# Designing a minibinder against a Halomarina DUF7344 domain-containing protein

Target sequence: MTRPQPSAATVKSPTASHRAISLDDLFEVLSSEWRRRAVRALSTRSEATTAEEFVDTLHAEHGTTTDRSETRLAFHHNHLPRLAQYGIVEYDRETGLVGPGENLSEAASSLAAVAEDGSTPRVEH

Starting binder: SKVEEYLQDIKERLDFQIEFTSALIKRLKNPETSPEQRKEIIKLLEEVARSFLNFLERQLEKIKEELKKQ

Folding the sequences together gives this model.
């Protein structure tokens, strides 16, 4: 089987495979505290889980005042699709499974470079 | 309203970029930060500034467009 010849990928510079997410896009996706929490949590897990289970765990870990149902809706309709848009997570809305995407390591590394000093926590309202 | 949403997006982005910038400046002041890391941090700080300015321009255009629909 001859795979499509990747013309751009063949002549790309050494950083081309990890330039799928611009700094601008990283800031857009990571400006949400919930999305930052999701990236950190998923970077320590290697297996897909149900989105409901994943979100419930995050909700429990962060002691938020936001209702769990509202958090689930926000993740299903906003946070997970947005993370999936940039390949940070793999999110299958039909099966409800969420797992690491190919760009998770890049996103997590960007957070580690910044958030190791403990970015000021934001209270969810 | 859509305008209030765009303004809230600006605030949320600004708050995160302030934390991001502050953390990077702290790393520049750390004596353990290597010369290679310093170069990367300075380059990143320049990109952060450009990214924020471009974001603001986009948000202002969205707000102007929304106000014209009124």
């Amino acid at each position: 089987m001859t795979r499509p010849q990747p013309s751009a990928a063949t002549v790309k510079s050494p950083t081309a495979s990890h330039r799928a997410i611009s700094l601008d896009d990283l800031f857009e996706v990571l400006s949400s505290e919930w999305r930052r929490r999701a990236v950190r949590a998923l970077s320590t897990r290697s297996e897909a889980t149900t989105a409901e289970e994943f979100v419930d765990t995050l909700h429990a870990e962060h002691g938020t005042t936001t209702d769990r149902s509202e958090t689930r809706l926000a993740f299903h309709h906003n946070h997970l699709p947005r993370l999936a848009q940039y390949g940070i997570v793999e999110y299958d809305r039909e099966t409800g499974l969420v797992g690491p995407g190919e760009n998770l390591s890049e996103a997590a590394s960007s957070l580690a470079a910044v958030a190791e000093d403990g970015s000021t926590p934001r209270v969810e309202h | 309203s859509k305008v209030e949403e765009y303004l809230q997006d600006i605030k949320e982005r600004l708050d995160f970029q302030i934390e991001f910038t502050s953390a990077l400046i702290k790393r520049l002041k750390n004596p353990e930060t290597s010369p290679e890391q310093r170069k990367e941090i300075i380059k990143l700080l320049e990109e952060v500034a450009r990214s924020f300015l471009n974001f603001l321009e986009r948000q202002l255009e969205k707000i102007k467009e929304e106000l014209k629909k009124q």

All structures here come from modelling, and every binding effect is predicted from those modelled interfaces rather than measured.

## Round 1: Arg13 to Met, Phe16 to Val

Binder Arg13 to Met with Phe16 to Val, versus the starting design: predicted far weaker. The starting design remains our template, the best so far. In its first helix, Arg13 forms a salt bridge with target Asp24 and lies against Phe27, while Phe16 nestles among target Phe27, Leu30, Ser31, Arg36 and Leu111. The variant has no reliable placement, and either the lost charge or the lost ring could be responsible.

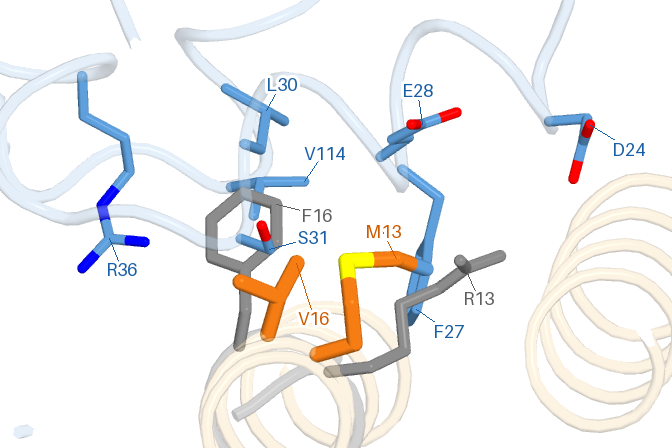
Arg13 to Met and Phe16 to Val near target Asp24, Phe27, Leu30 and Arg36, with old side chains gray, new ones orange and target residues blue. Only one of the repeated predictions is pictured each time, with dashes for its possible hydrogen bonds; a bond that most other predictions lack is treated as absent in the text.

## Round 2: Glu19 to Phe

We flag Glu19 to Phe as predicted to bind much more loosely than the template. The first-helix glutamate only grazes target Val114 and Ser119, yet the variant finds no dependable pose. A rigid ring may fit this edge poorly.

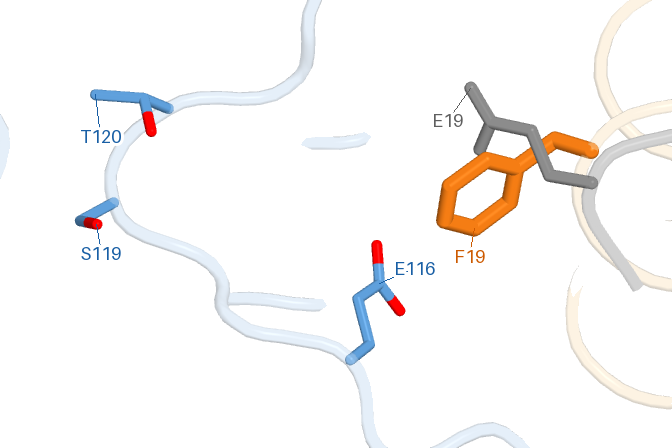
Glu19 to Phe beside target Glu116, Ser119 and Thr120.

## Round 3: Glu12 to Phe

The Glu12 to Phe variant is expected to bind far less strongly than the template. Glu12, also in the first helix, brushes target Ser31 and Ser32. With no trustworthy model of the variant, the contacts leave this loss unexplained.

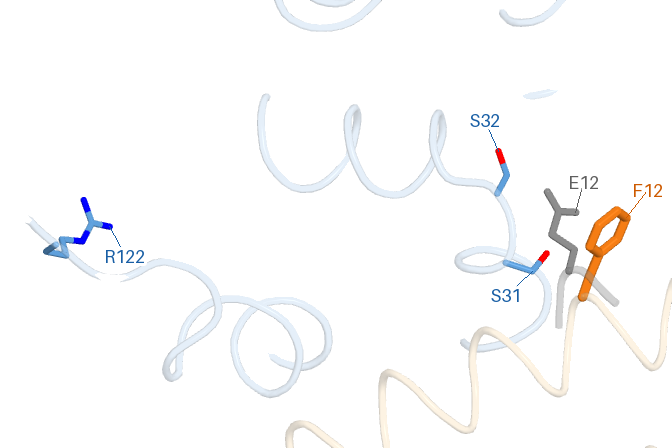
Glu12 to Phe near target Ser31, Ser32 and Arg122.

## Round 4: Ser51 to Lys

In predicted binding, the Ser51 to Lys variant is severely impaired. From the second helix, Ser51 hydrogen-bonds to target Asp24. Lysine might seem a natural partner for that acid, but no convincing complex emerges. Perhaps it crowds binder Arg13 and Arg58, which already pair with Asp24.

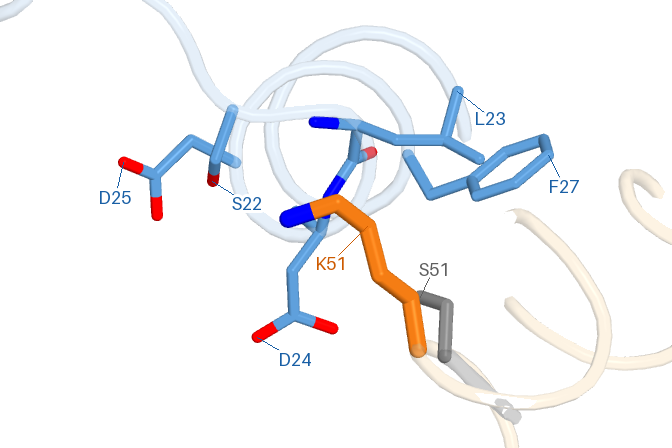
Ser51 to Lys, overlaid on the earlier pose, near target Leu23, Asp24 and Phe27.

## Round 5: Phe55 to Asp

The Phe55 to Asp variant is predicted to bind much worse, and its placement is uncertain. Phe55 has no steady target contact to lose. Aspartate might destabilize the binder's second helix or repel target Asp24.

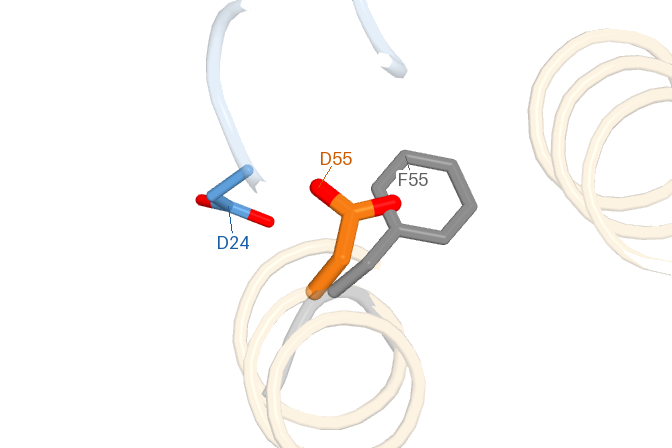
Phe55 to Asp, overlaid on the earlier pose, near target Asp24.

## Round 6: Val48 to Tyr

The computed outcome for Val48 to Tyr, against the template, is a large loss. Val48, in the second helix, rests on target Phe27. Tyrosine yields no reliable pose, plausibly because its ring overfills the space.

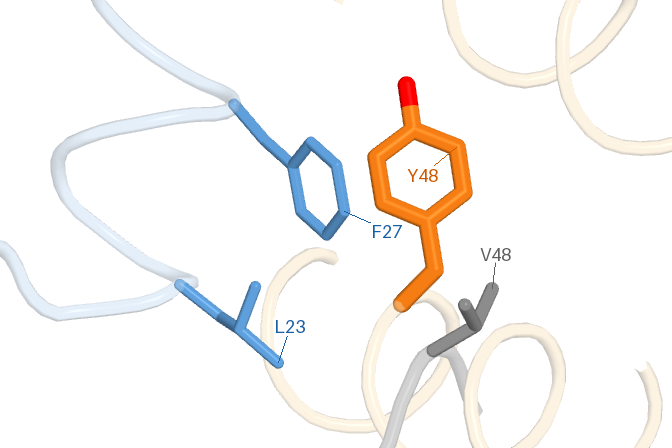
Val48 to Tyr beside target Leu23 and Phe27.

## Round 7: Arg13 to Lys

Arg13 to Lys versus the template: predicted far weaker, with no settled pose. Charge alone is apparently insufficient. Arginine's longer reach and flat guanidinium group may let it engage target Asp24 and Phe27 together.

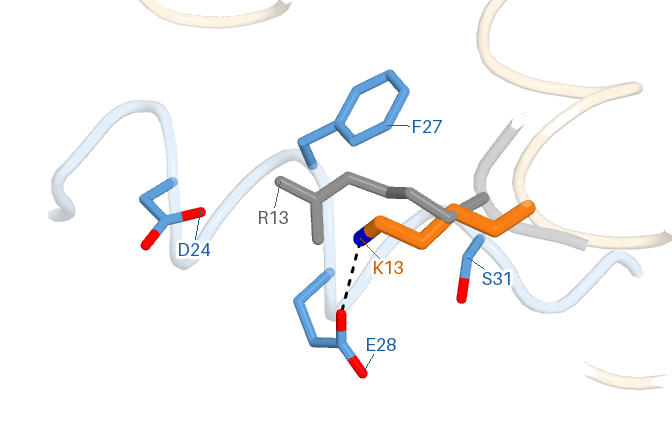
Arg13 to Lys near target Asp24, Phe27, Glu28 and Ser31.

## Round 8: Ser51 to Met

Ser51 to Met is probably indistinguishable from the template in predicted binding. The pose shifts, and the hydrogen bond to target Asp24 gives way to packing against Leu23, Asp24 and Phe27. Nonpolar contact seems to repay the lost bond, but we keep serine for now.

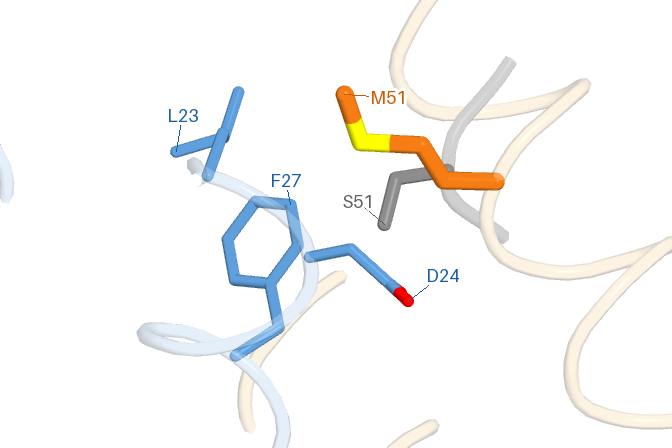
Ser51 to Met beside target Leu23, Asp24 and Phe27.

## Round 9: Arg13 to Trp

The Arg13 to Trp variant is expected to bind far less strongly than the template. Tryptophan offers a flat face for target Phe27 but cannot form the salt bridge with Asp24, and the model cannot place the variant with confidence.

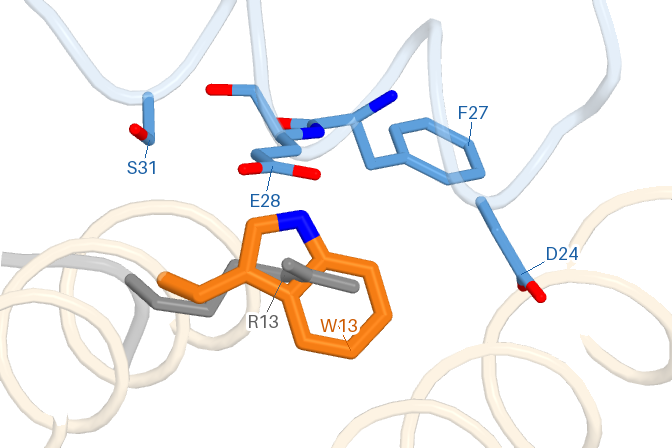
Arg13 to Trp near target Asp24, Phe27, Glu28 and Ser31.

## Round 10: Ala23 to Leu

In predicted binding, the Ala23 to Leu variant is impaired. This first-helix alanine sits against target Val114 and Asp117. Leucine leaves the pose uncertain and may reach too far for the gap.

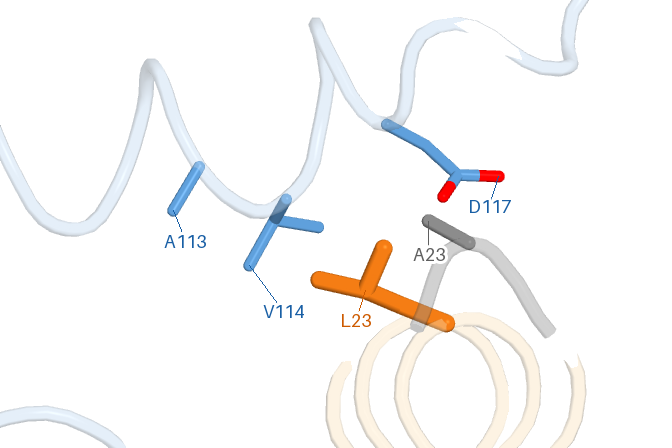
Ala23 to Leu near target Ala113, Val114 and Asp117.

## Round 11: Glu19 to Met

The Glu19 to Met variant is predicted to bind better and becomes the template. Like the glutamate, methionine only skims target Val114. The pose shifts, and binder Arg13 and Arg58 lose their salt bridges to target Asp24, so the contacts do not explain the gain. A flexible, uncharged chain may suit this edge better than an acid or a ring.

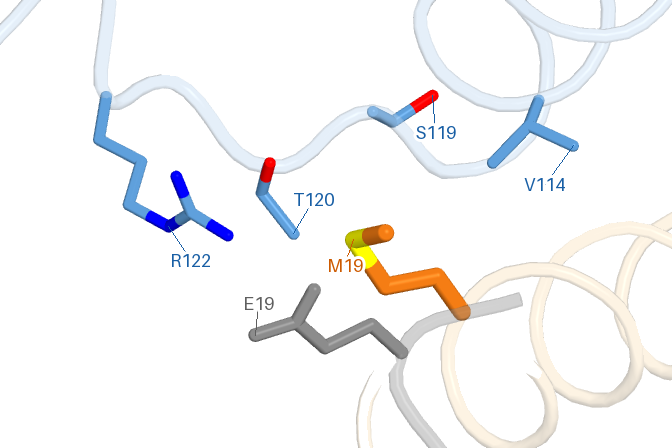
Glu19 to Met near target Val114, Ser119, Thr120 and Arg122.

## Round 12: Phe20 to Asn

The computed outcome for Phe20 to Asn is a loss. The first-helix ring touches target Leu23, Phe27 and Val114, whereas asparagine keeps only Val114. The pose moves, and binder Gln17 leaves target Phe27. Binder Ala23, Arg27 and Leu44 gain contacts along target Ala113 to Ala115, but these apparently cannot replace the hydrophobic packing.

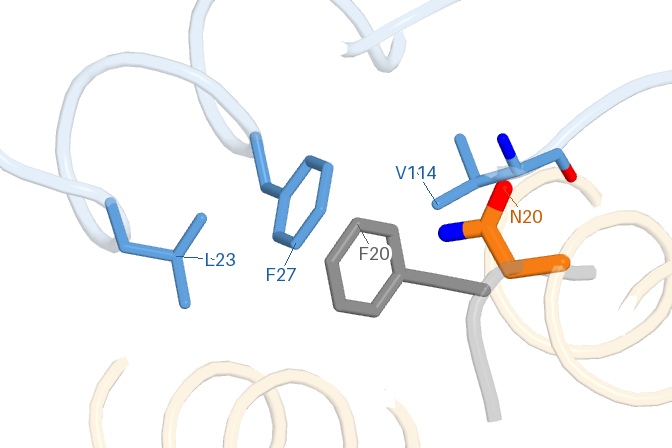
Phe20 to Asn beside target Leu23, Phe27 and Val114.

## Round 13: Arg13 to Glu

Arg13 to Glu versus the template: predicted far weaker, without a credible pose. In this template Arg13 lies against target Phe27 and Ser31, so it seems to matter even without its salt bridge. Glutamate may also be repelled by target Asp24 and Glu28.

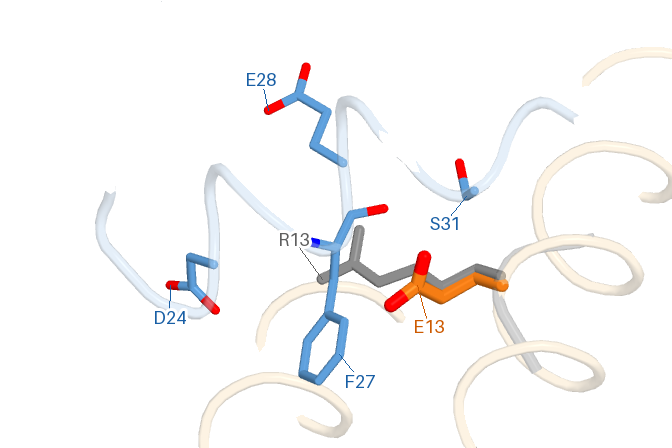
Arg13 to Glu, overlaid on the earlier pose, near target Asp24, Phe27, Glu28 and Ser31.

## Round 14: Ala23 to Val

We flag Ala23 to Val as probably matching the template in predicted binding, and alanine stays. Alanine now touches target Asp117, and valine adds Val114. There seems to be room for a slightly larger side chain, but no reward.

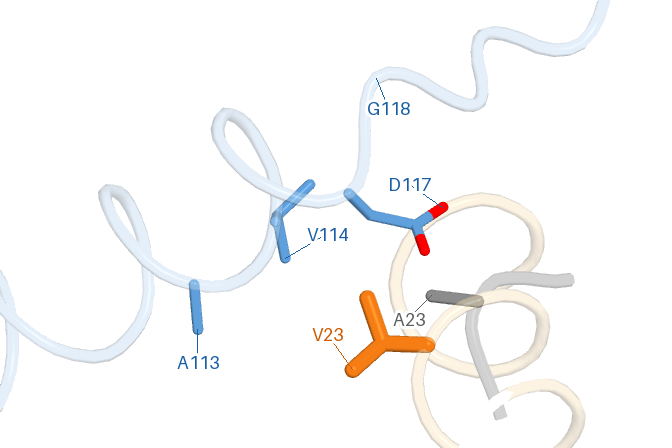
Ala23 to Val near target Ala113, Val114 and Asp117.

## Round 15: Ser51 to His

The Ser51 to His variant is expected to bind far less strongly than the template. Serine here hydrogen-bonds to target Asp24 and touches Phe27, while histidine gives no dependable pose. Since methionine was tolerated and lysine was not, bulk combined with polarity may be the trouble.

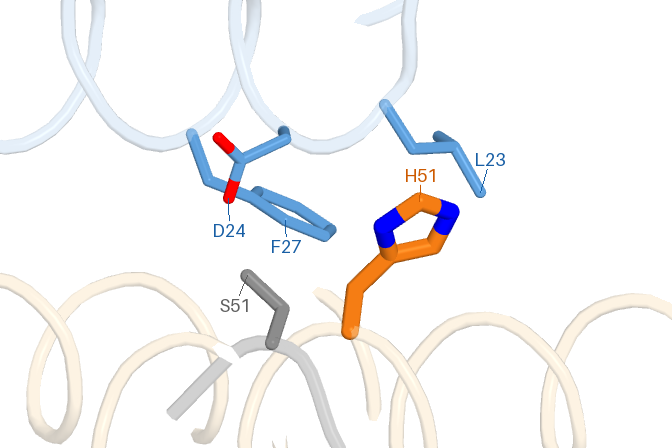
Ser51 to His beside target Leu23, Asp24 and Phe27.

## Round 16: Glu12 to Leu

In predicted binding, the Glu12 to Leu variant is improved, and we carry it forward. Glutamate brushes target Ser31 and Ser32, and leucine just Ser31, but binder Arg13 and Arg58 regain their salt bridges with target Asp24. The benefit may be indirect, with helix-friendly leucine fitting where phenylalanine did not.

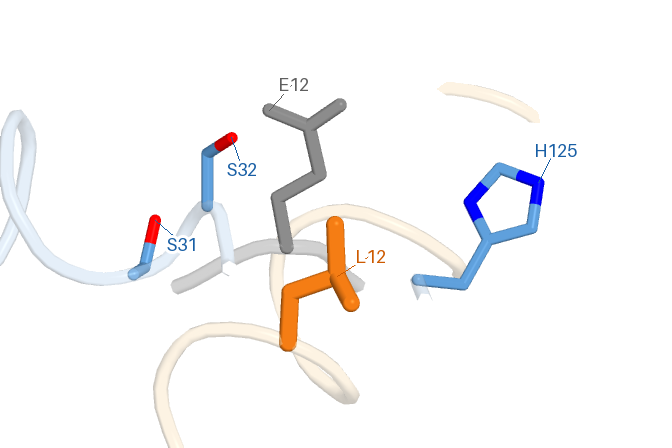
Glu12 to Leu near target Ser31, Ser32 and His125.

## Round 17: Gln17 to Thr

The Gln17 to Thr variant is predicted to bind better and becomes the template. Glutamine presses on target Phe27 from the first helix, whereas threonine scarcely reaches it, and binder Ser51 also loses touch with that ring. Reduced contact does not account for the gain, though a shorter side chain might ease crowding.

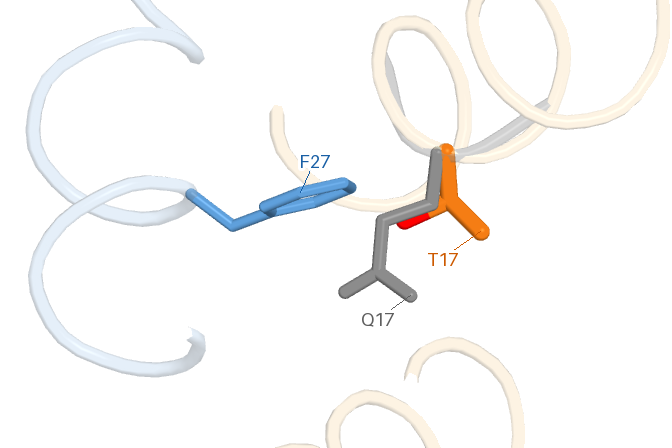
Gln17 to Thr beside target Phe27.

## Round 18: Arg50 to Glu, Ser51 to Val

The computed outcome for Arg50 to Glu with Ser51 to Val is a gain, and both swaps enter the template. Position 50 has no steady target contact before or after. Val51 packs against target Leu23 and Asp24, which serine by now only grazes. Binder Arg13 gains a hydrogen bond to the target's Asp24 backbone, and binder Met19 meets target Arg36. Compact nonpolar packing is a plausible cause, but neither swap is tested alone.

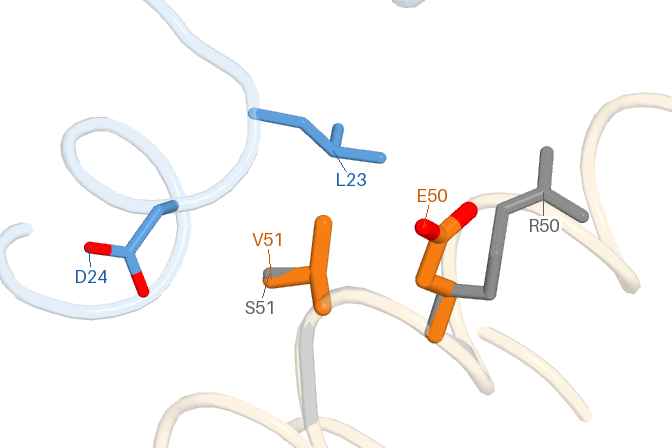
Ser51 to Val and Arg50 to Glu near target Leu23 and Asp24, with the old binder overlaid on the new pose.

## Round 19: Gln8 to Leu

Gln8 to Leu versus the template: predicted about equivalent, so glutamine stays. From the first helix, Gln8 both touches and hydrogen-bonds to target His125. Leucine keeps only the packing, which suggests the bond is dispensable.

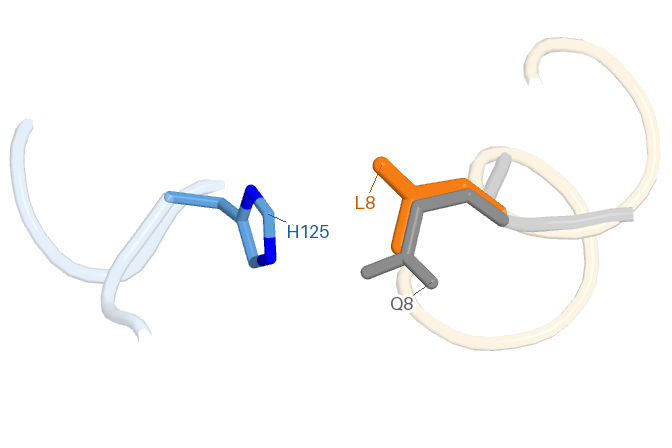
Gln8 to Leu beside target His125.

## The final design and what the target wants

The best design comes from round 18 and carries Leu12, Thr17, Met19, Glu50 and Val51. Its interface is modelled with confidence, and its predicted binding is far better than that of the starting design.

Final binder: SKVEEYLQDIKLRLDFTIMFTSALIKRLKNPETSPEQRKEIIKLLEEVAEVFLNFLERQLEKIKEELKKQ

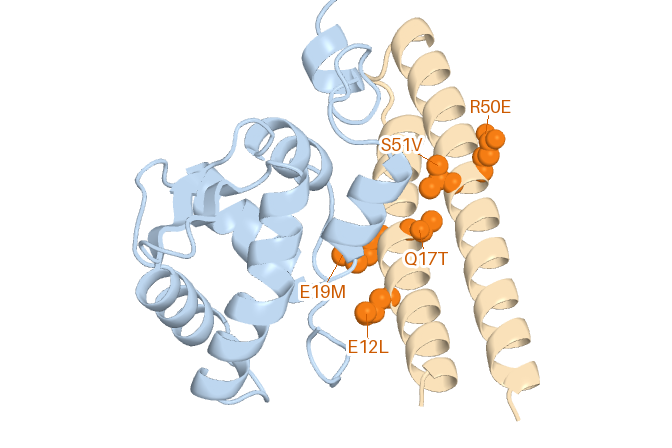
The final complex, with the target pale blue, the binder pale orange and side chains that differ from the start as orange spheres.

The predictions favor a hydrophobic center around target Phe27, supplied by binder Phe16, Phe20 and a compact Val48. Beside it, target Asp24 pairs with binder Arg13 and Arg58, and no replacement tried at 13 is tolerated. Binder Val51 covers target Leu23 and Asp24.

At the edges, the predictions favor nonpolar, nonaromatic side chains: binder Leu12 against target His125, and binder Met19 against target Arg36, Val114 and Glu116. They also favor threonine over glutamine at binder position 17, and a small residue at 23, next to target Ala113. Binder Glu47 adds a salt bridge to target Arg19, though no round tests it.

On the binder, the predictions argue against aromatic rings at 12, 19 and 48, lysine or histidine at 51, leucine at 23, asparagine at 20 and aspartate at 55.